# Tuning a helical minibinder against tRNA dimethylallyltransferase

The target is tRNA dimethylallyltransferase from Acidobacteriota, possibly a single domain of it.

Target sequence: MAEAPGPIAILGPTASGKSALAVAVAARTGGAVVNGDPFQAYAGLAIGTGQPTEAERHGVPHRGYGCLDLATEVNPAGFGAQVRAWLEEGPAPVLVTGSGLYLRGIWNQLTDLPEVPPALTLRVRAWAEALGGPVLHRYLAAVDPARAADLHPNDRSRIQRALALHLATGQRPSRLLSGVIQGVPPGWRAILVLPGRERQRARVAARVRAMVRAGWRREAEAVREAGQEADLRRLKPLGYLDWLDAPRGAEARIIQATQAYAKRQGTWFRNQWPELPVWDPDAEPVEVAMARLGVA

Starting binder sequence: MSEKTKEELKELRKISDEMFEVVELAIANGEVTSDQIYDSAILSEEAENAIEDGDPKKAKKYLRKLLNLLIEIAEANA

The predicted pose of the binder on its target:
């Protein structure tokens, strides 16, 4: 085999068509599709997380779908390490994900910070300037009540530094708030699959309705019947608990929430990686996406 | 739109992205309820729509609601 192409990332919101592009790319390169979405890694959640069916796979190898027990806990760093292992299992891997948080874990772009970077304190000050100091003080009081009680309410500088310290040291989210955007790693090629606004909303609605027809509610009930309801309630994959707890009107609530998340996912990728080529599957033939990825 | 408003909206986009990341990690850590997952999605979209519409007042309204949601999440996990 000639020199294998490097890894490719197909990014985009839920229901954007990113999996179909990934299959088309992998078919041309002789590679495999690799899952970068933690919820799609769980066995038993195939319908409601939108894992590709055998028909949708078109005979292309897929890795990292439906392979974890629901009891398995995932986080961005640990899941990232697992996905990197799947990427290494063969040549020409095609990563598919809609989650920027988990993508940063996969690309090893989460940073442990030994002390509060000055930039993080400036970002917390920007929150206070835009949104008001009182709400930031209430946030500090909620995350560190002892520290908040020790500070005079008018001591804005110390309140802001205390909140920045909490964000840097108390929770792994602070690694993402460091403000460092590292871009697409060397050796990778990537594309953002992003339909027009109205088409994306329609794609989400159609996808959710198809999942309901395919038996999403029965899938949720089967998890309960298998004795794994506690794991499902811990994981909270979008929509599953609605089917168990409040099935009346669940479809409409799920559509609305999924449309909102898909919008935000697309915007986040555009803001964080503005150099990414963007492909609109409803306006451009697949050959345009192939050319942007350097795939023959 | 004025240069001052353009700069304000640029900053609000950064804040919106930063808050979205904090919410996403709270979700990944299991610190949220199902209702909070839905609420965060909707509030994040509303803030983004307001930013795209060039309306910083409306964007701040929704970002404050997101921050209040973060406060609720923190209180529940204290």
């Amino acid at each position: 085999m000639a020199e294998a192409p490097g890894p490719i990332a197909i990014l985009g919101p839920t229901a954007s068509g990113k999996s179909a592009l990934a299959v088309a790319v992998a078919a041309r390169t002789g590679g495999a599709v690799v899952n970068g979405d933690p919820f799609q890694a769980y066995a038993g959640l195939a319908i409601g997380t939108g894992q590709p069916t055998e028909a949708e796979r078109h005979g292309v190898p897929h890795r990292g779908y439906g392979c974890l027990d629901l009891a398995t806990e995932v986080n961005p760093a640990g899941f990232g390490a697992q996905v990197r292992a799947w990427l290494e299992e063969g040549p020409a891997p095609v990563l598919v994900t809609g989650s920027g948080l988990y993508l940063r874990g996969i690309w090893n772009q989460l940073t442990d910070l030994p002390e509060v970077p000055p930039a993080l304190t400036l970002r917390v000050r920007a929150w206070a300037e835009a949104l008001g100091g009182p709400v930031l003080h209430r946030y500090l009081a909620a995350v560190d009540p002892a520290r908040a009680a020790d500070l005079h309410p008018n001591d804005r500088s110390r309140i802001q530094r205390a909140l920045a310290l909490h964000l840097a040291t108390g929770q792994r989210p602070s690694r993402l708030l460091s403000g460092v955007i590292q871009g697409v790693p060397p050796g990778w090629r990537a594309i953002l699959v992003l339909p027009g606004r109205e088409r994306q909303r329609a794609r989400v609605a159609a996808r959710v309705r198809a999942m309901v027809r395919a038996g999403w509610r029965r899938e949720a009930e089967a998890v309960r019947e298998a004795g794994q309801e506690a794991d499902l309630r811990r994981l909270k994959p979008l929509g599953y608990l609605d089917w168990l707890d409040a099935p009346r009107g669940a479809e409409a609530r799920i559509i609305q929430a999924t449309q909102a998340y898909a919008k935000r996912q697309g915007t986040w990728f555009r803001n964080q990686w503005p150099e990414l080529p963007v492909w609109d599957p409803d306006a451009e033939p697949v050959e345009v996406a192939m050319a942007r990825l350097g795939v023959a | 739109m004025s240069e001052k408003t353009k700069e304000e909206l640029k900053e609000l986009r950064k804040i919106s992205d930063e808050m979205f990341e904090v919410v996403e990690l709270a979700i990944a850590n299991g610190e949220v309820t199902s209702d909070q997952i839905y609420d965060s999605a909707i509030l994040s979209e509303e803030a983004e729509n307001a930013i795209e519409d060039g309306d910083p007042k409306k964007a701040k309204k929704y970002l404050r609601k997101l921050l209040n949601l973060l406060i609720e999440i923190a209180e529940a996990n204290a």

All structures and affinity calls here come from computed interfaces, and none has been checked by experiment.

## The edge around target Lys263 and Thr267

The first variant is Glu45Asp, in binder helix 2, where the glutamate forms a salt bridge with target Arg201 and lies against Ala260 and Lys263. Predicted affinity is much lower than for the starting design. Aspartate pairs with target Lys263 but gives up Arg201 and the packing. The charge is the same, so the likely problem is the shorter reach.

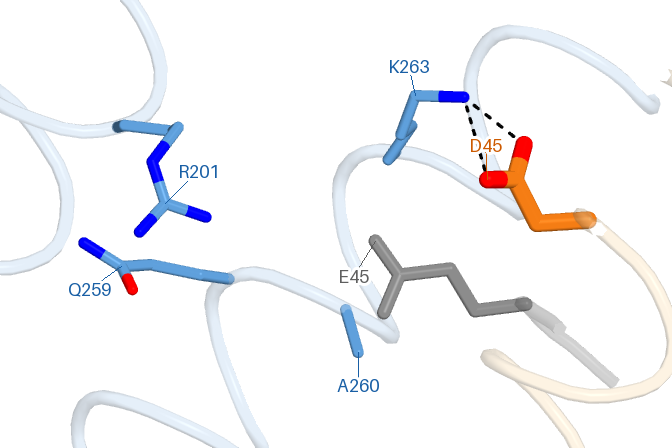
Glu45Asp, with the old side chain in gray, the new one in orange, and target Arg201, Ala260 and Lys263 in blue. Here and below, any dashes link polar atoms that lie close in one sampled model; the discussion ignores those that don't recur across predictions.

Arg13Met changes a helix 1 residue with no steady target partner. Predicted affinity rises, and this variant becomes the current lead. Methionine rests on target Thr267, while binder Glu48 gains a hydrogen bond to that threonine and contact with target Arg264. Added packing, and perhaps one less positive charge near a basic surface, could explain the gain.

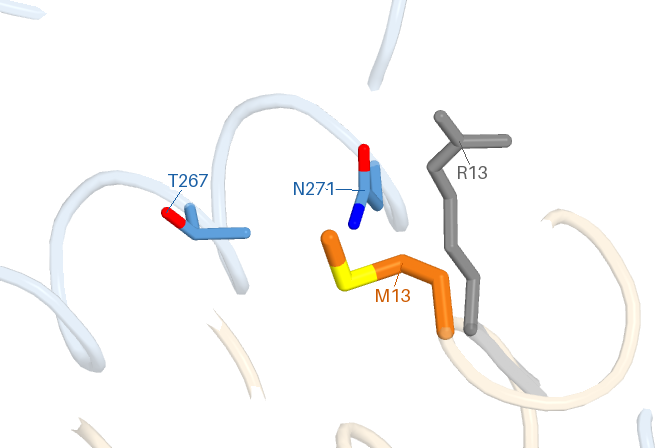
Arg13Met beside target Thr267 and Asn271.

Asn49Asp puts a charge on a helix 2 residue that hydrogen-bonds to target Lys263. Predicted affinity is about the same, so the change is not kept. Aspartate makes salt bridges with target Arg197 and Lys263. Binder Glu45 also picks up Arg197, but binder Glu52 loses it, suggesting that the acids are mostly trading partners.

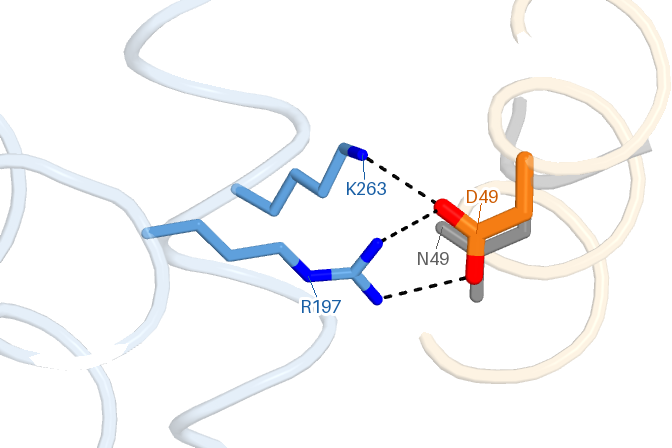
Asn49Asp with target Arg197 and Lys263.

## The aromatic surfaces and the binder loop

Glu18Arg/Phe20Met/Leu70Asp spans two helices. In helix 1, Glu18 pairs with target Arg123 and hydrogen-bonds to Trp127, while Phe20 sits among target Tyr261, Arg264 and Trp268. In helix 3, Leu70 touches target Tyr139. Predicted affinity falls far below the current lead's. No reliable bound arrangement emerges, so there are no new contacts to read. Placing one arginine opposite another is a plausible cost, but any of the three changes could contribute.

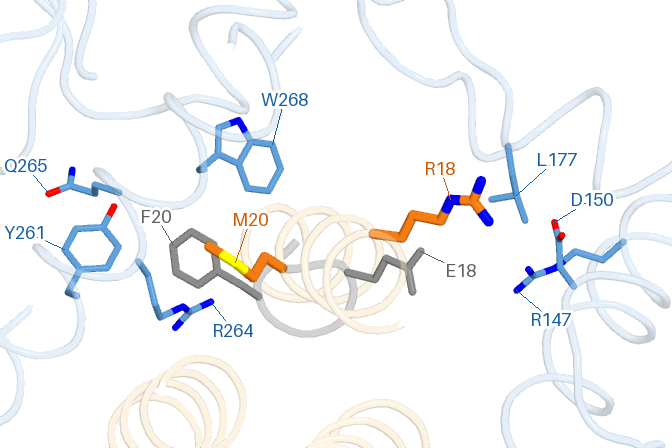
Glu18Arg and Phe20Met, with target residues including Leu177, Tyr261, Arg264 and Trp268.

Val32Ala trims a residue in the loop between helices 1 and 2, whose backbone hydrogen-bonds to target Lys236. The variant has higher predicted affinity and takes over as the current lead, with Arg13Met retained. Alanine only grazes Lys236, and the contacts do not explain the improvement.

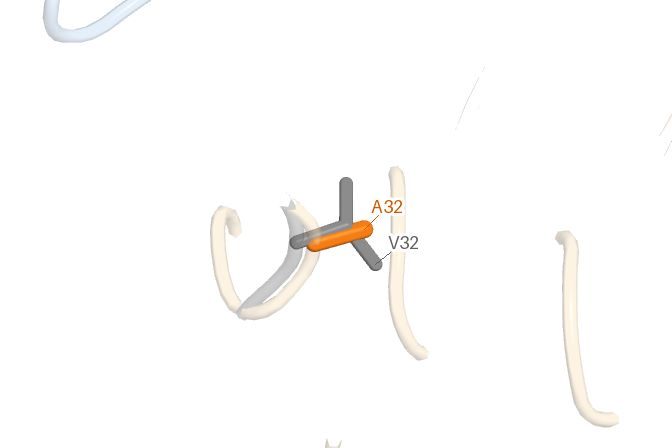
Val32Ala, with no target residue near enough to draw.

Ala41Met enlarges a helix 2 residue that touches target Tyr261. Predicted affinity hardly moves, and the current lead stands. Methionine reaches target Leu238 and Ala257 as well, but helix 1 contacts reshuffle, with binder Glu11 ceding its salt bridge with target Arg123 to binder Glu21. The gains and losses may cancel.

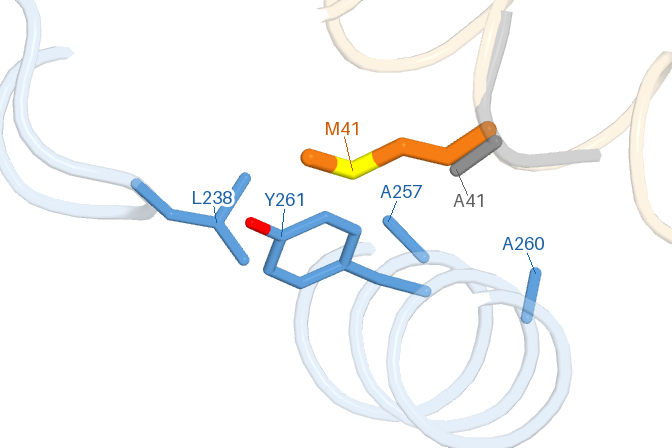
Ala41Met among target Leu238, Ala257, Ala260 and Tyr261.

Glu24Val alters a helix 1 residue that lies against the same target tyrosine and hydrogen-bonds to it. The result is a large drop in predicted affinity. Valine loses Tyr261 and only brushes target Leu101. A short, branched hydrocarbon probably cannot stand in for a side chain with both length and a polar tip.

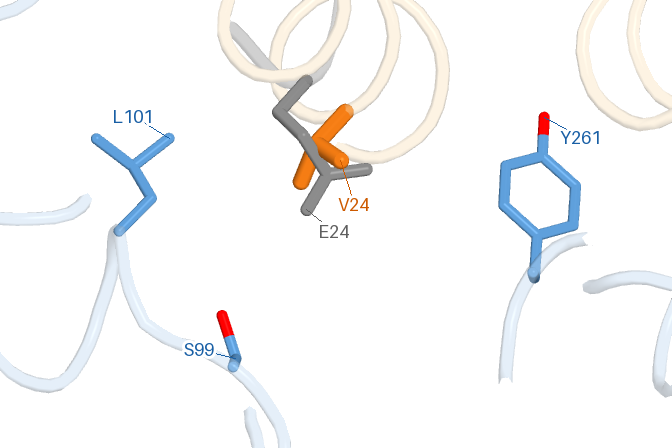
Glu24Val near target Ser99, Leu101 and Tyr261.

## The basic patches facing helices 1 and 2

Asn49Asp comes up again, now in the design carrying Ala32, where the asparagine hydrogen-bonds to both target Arg197 and Lys263. This time predicted affinity is lower. Aspartate forms the same two salt bridges and binder Glu52 again loses Arg197, while binder Glu21 also loses its hydrogen bond to target Trp268. With the amide already serving both partners, another acid seems to have little to offer.

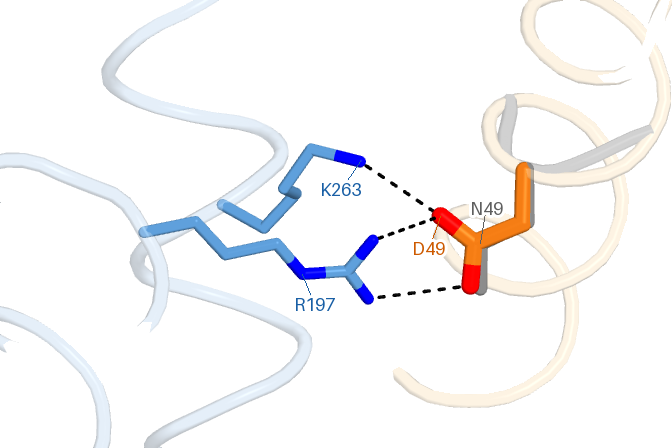
Asn49Asp facing target Arg197 and Lys263.

In Glu18Met/Ser34Asp/Ser44Tyr, the original glutamate engages target Arg123, Trp127 and Leu177. On helix 2, Ser34 skims target Lys236 and Leu241, and Ser44 lies against target Arg264. Predicted affinity is far lower, and the binder cannot be placed with confidence. Losing the acid at position 18 or crowding Arg264 with a tyrosine might be responsible, though the effects cannot be separated.

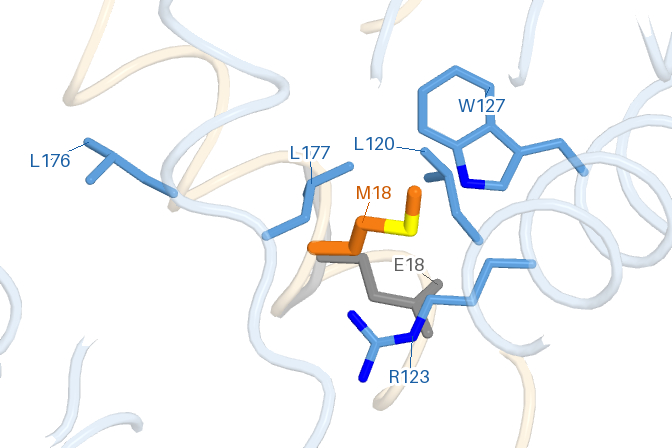
Glu18Met with target Arg123, Trp127, Leu176 and Leu177.

Next is Ile15Lys/Glu21Asp/Leu63Phe. In helix 1, Ile15 rests on target Trp127, and Glu21 pairs with target Arg104 while touching Leu176 and Trp268. Leu63, in helix 3, contacts target Leu131. Predicted affinity goes down. The binder shifts, with Lys15 now meeting target Asp155 and Ser157, and Phe63 finding no steady partner. Asp21 keeps the salt bridge and a hydrogen bond to Trp268 but sheds its packing. The nonpolar contact lost across these sites may outweigh the new ion pair.

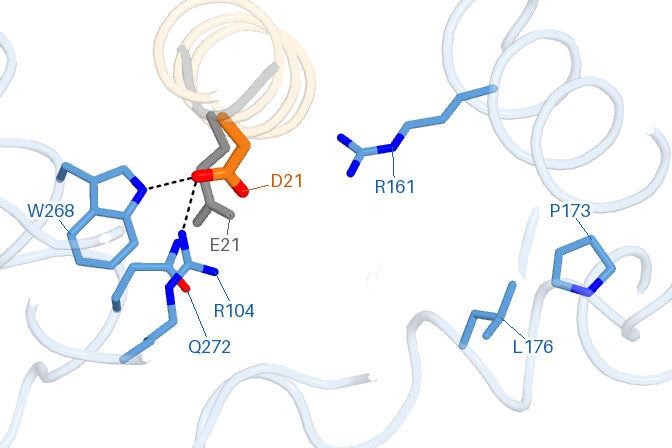
Glu21Asp among target residues including Arg104, Leu176 and Trp268.

Glu45Tyr replaces the helix 2 glutamate that spans target Arg201, Ala260 and Lys263. Predicted affinity is essentially unchanged, and the glutamate stays. Tyrosine hydrogen-bonds to Arg201 and preserves the packing on the other two. Taken with Glu45Asp, this suggests that reach and packing matter more here than negative charge.

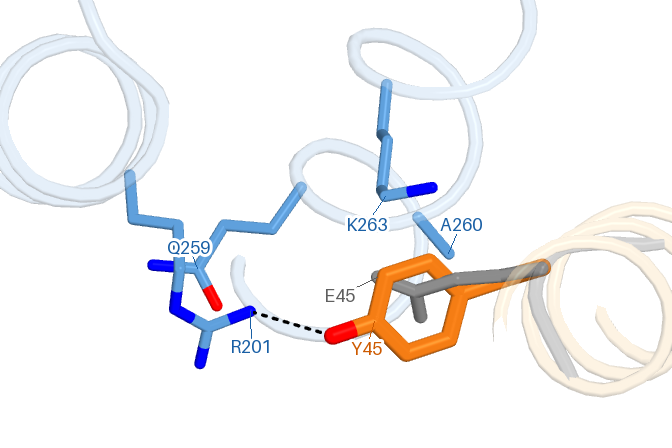
Glu45Tyr alongside target Arg201, Ala260 and Lys263.

## Around target Leu101, Tyr261 and Arg264

Leu25Glu changes a helix 1 residue nestled against target Leu101, Arg172 and Pro173. Predicted affinity is lower than the current lead's. Glutamate stays on Arg172 and hydrogen-bonds to the backbone of target Ser174, but leaves the leucine and proline. That bond apparently does not repay the lost hydrophobic contact.

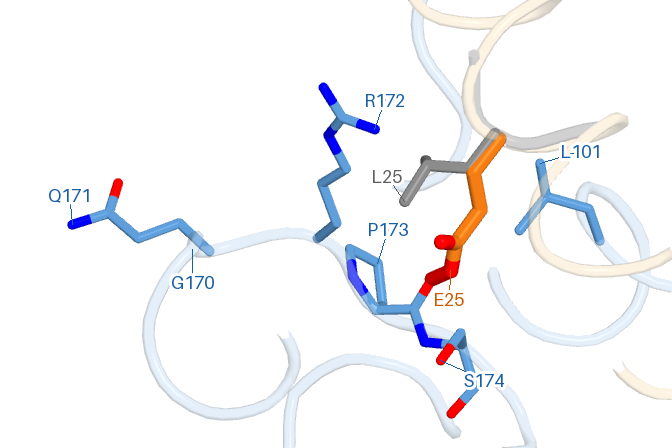
Leu25Glu with target Leu101, Arg172, Pro173 and Ser174.

Asp17Tyr sits in helix 1, where aspartate forms a salt bridge with target Arg264, hydrogen-bonds to Asn271 and touches Trp268. Predicted affinity drops steeply. Tyrosine retains only packing against Asn271, and binder Met13 comes off target Thr267. This site probably needs a compact acid that can serve several partners at once.

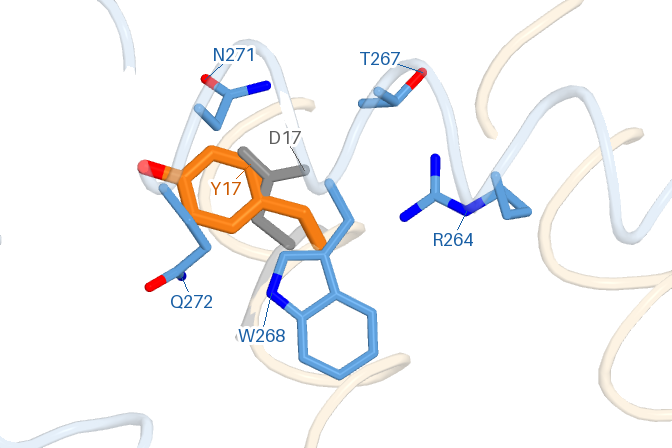
Asp17Tyr near target Arg264, Thr267, Trp268 and Asn271.

Val23Ala/Ala41Met/Glu75Lys makes one change in each helix. Val23 has no steady target contact, Ala41 touches target Tyr261, and Glu75 touches target Ala142. Predicted affinity is higher, so all three changes pass into the current lead. Met41 again adds target Leu238 and Ala257, Ala23 still lacks a partner, and Lys75 stays on Ala142. Since Ala41Met alone made little difference, the gain seems to need at least one of the other changes, but the contacts do not show why.

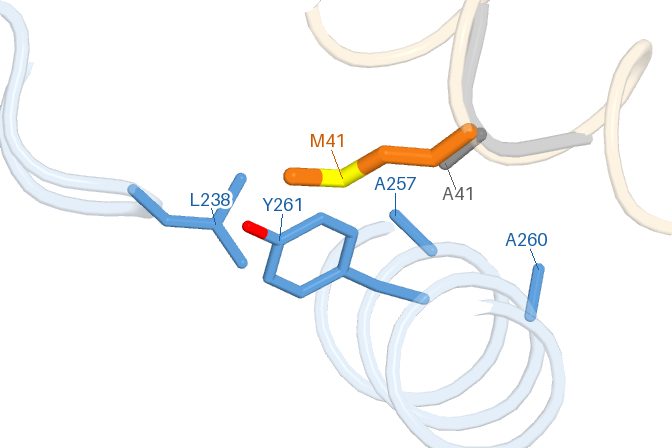
Ala41Met against target Leu238, Ala257, Ala260 and Tyr261.

## Helix 3 and the acidic side chains of helices 1 and 2

Asp17Lys/Glu52Asp/Ile71Met alters two acids, Asp17 paired with target Arg264 and Glu52 with target Arg197 and Lys263. It also replaces Ile71 in helix 3, which lies on target Arg138 and Tyr139. Predicted affinity is much lower, with no trustworthy model of the complex. Repulsion between Lys17 and Arg264 would fit the sensitivity seen with Asp17Tyr, although the other changes may share the blame.

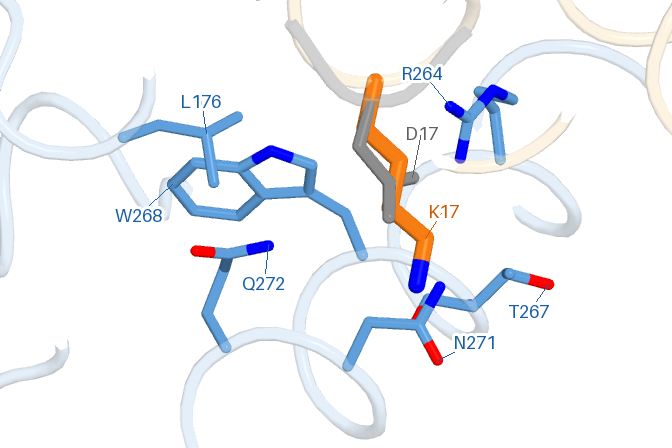
Asp17Lys, laid onto the earlier design's pose, with target Arg264, Trp268 and Asn271.

Leu63Pro changes the helix 3 leucine that meets target Leu131. A large loss of predicted affinity follows. Proline scarcely reaches Leu131, and binder Glu11, Met13 and Lys14 lose contacts over in helix 1. Proline lacks the backbone hydrogen a helix relies on, so it may disturb the binder's fold as well as the local packing.

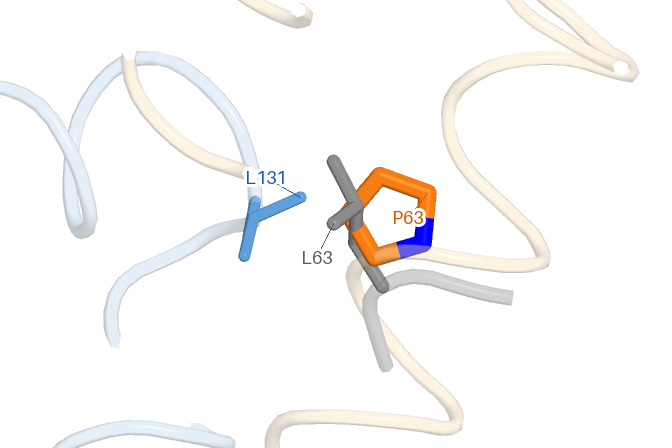
Leu63Pro beside target Leu131.

Glu24Lys/Glu52Tyr/Asn68Gly involves three polar positions. Glu24 hydrogen-bonds to target Tyr261, Glu52 pairs with target Arg197 and Lys263, and Asn68 in helix 3 hydrogen-bonds to target Arg138. Predicted affinity ends up far lower. The binder shifts, none of the new residues holds a steady contact, and binder Ser16 loses its hydrogen bonds to target Arg264. Losing anchors on all three helices is a likely cause, with no single change isolated.

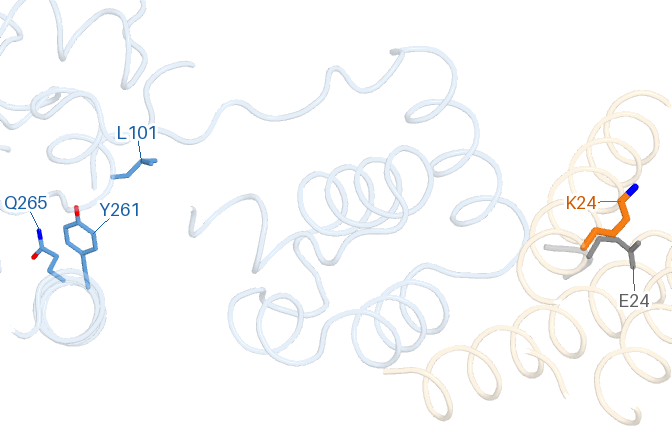
Glu24Lys near target Leu101, Tyr261 and Gln265.

## The interface as a whole

The best design carries Arg13Met/Val23Ala/Val32Ala/Ala41Met/Glu75Lys. Its predicted affinity is much higher than the starting design's, and its interface is modelled with confidence.

Final binder sequence: MSEKTKEELKELMKISDEMFEVAELAIANGEATSDQIYDSMILSEEAENAIEDGDPKKAKKYLRKLLNLLIEIAKANA

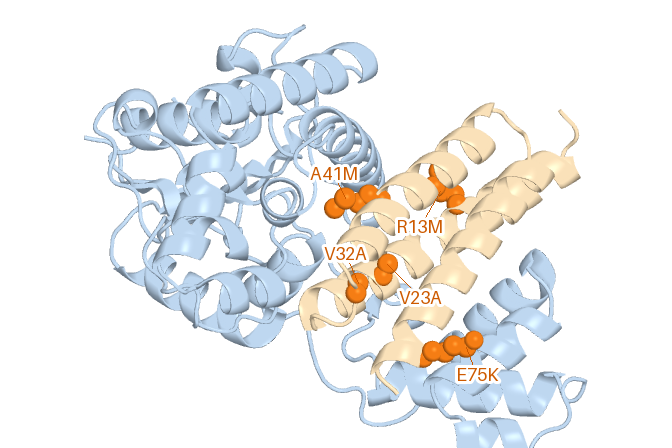
The whole final complex, with the target in pale blue, the binder in pale orange and side chains that differ from the start as orange spheres.

The predictions favor a binder that meets this target's basic and aromatic residues with well-placed acids. Binder Asp17 pairs with target Arg264, Glu18 with Arg123, Glu21 with Arg104, and Glu52 with Arg197 and Lys263, while Glu24 hydrogen-bonds to Tyr261. The evidence is clearest for positions 17 and 24, which were changed alone.

Nonpolar packing fills in around these acids, with binder Met13 on target Thr267, Leu25 on Leu101 and Pro173, and Leu63 on Leu131. Binder Ile15, Phe20, Tyr38 and Leu67 also pack in the model, though none was tested singly. Position 45 suits a long side chain with a polar tip, position 32 prefers alanine to valine, and position 41 accepts methionine.

The predictions argue against shortening binder residue 45, placing an acid at 25, adding another acid at 49, or putting proline at 63 in helix 3. Every variant that reversed the charge at 17, 18 or 24 also had much lower predicted affinity, though always alongside other changes.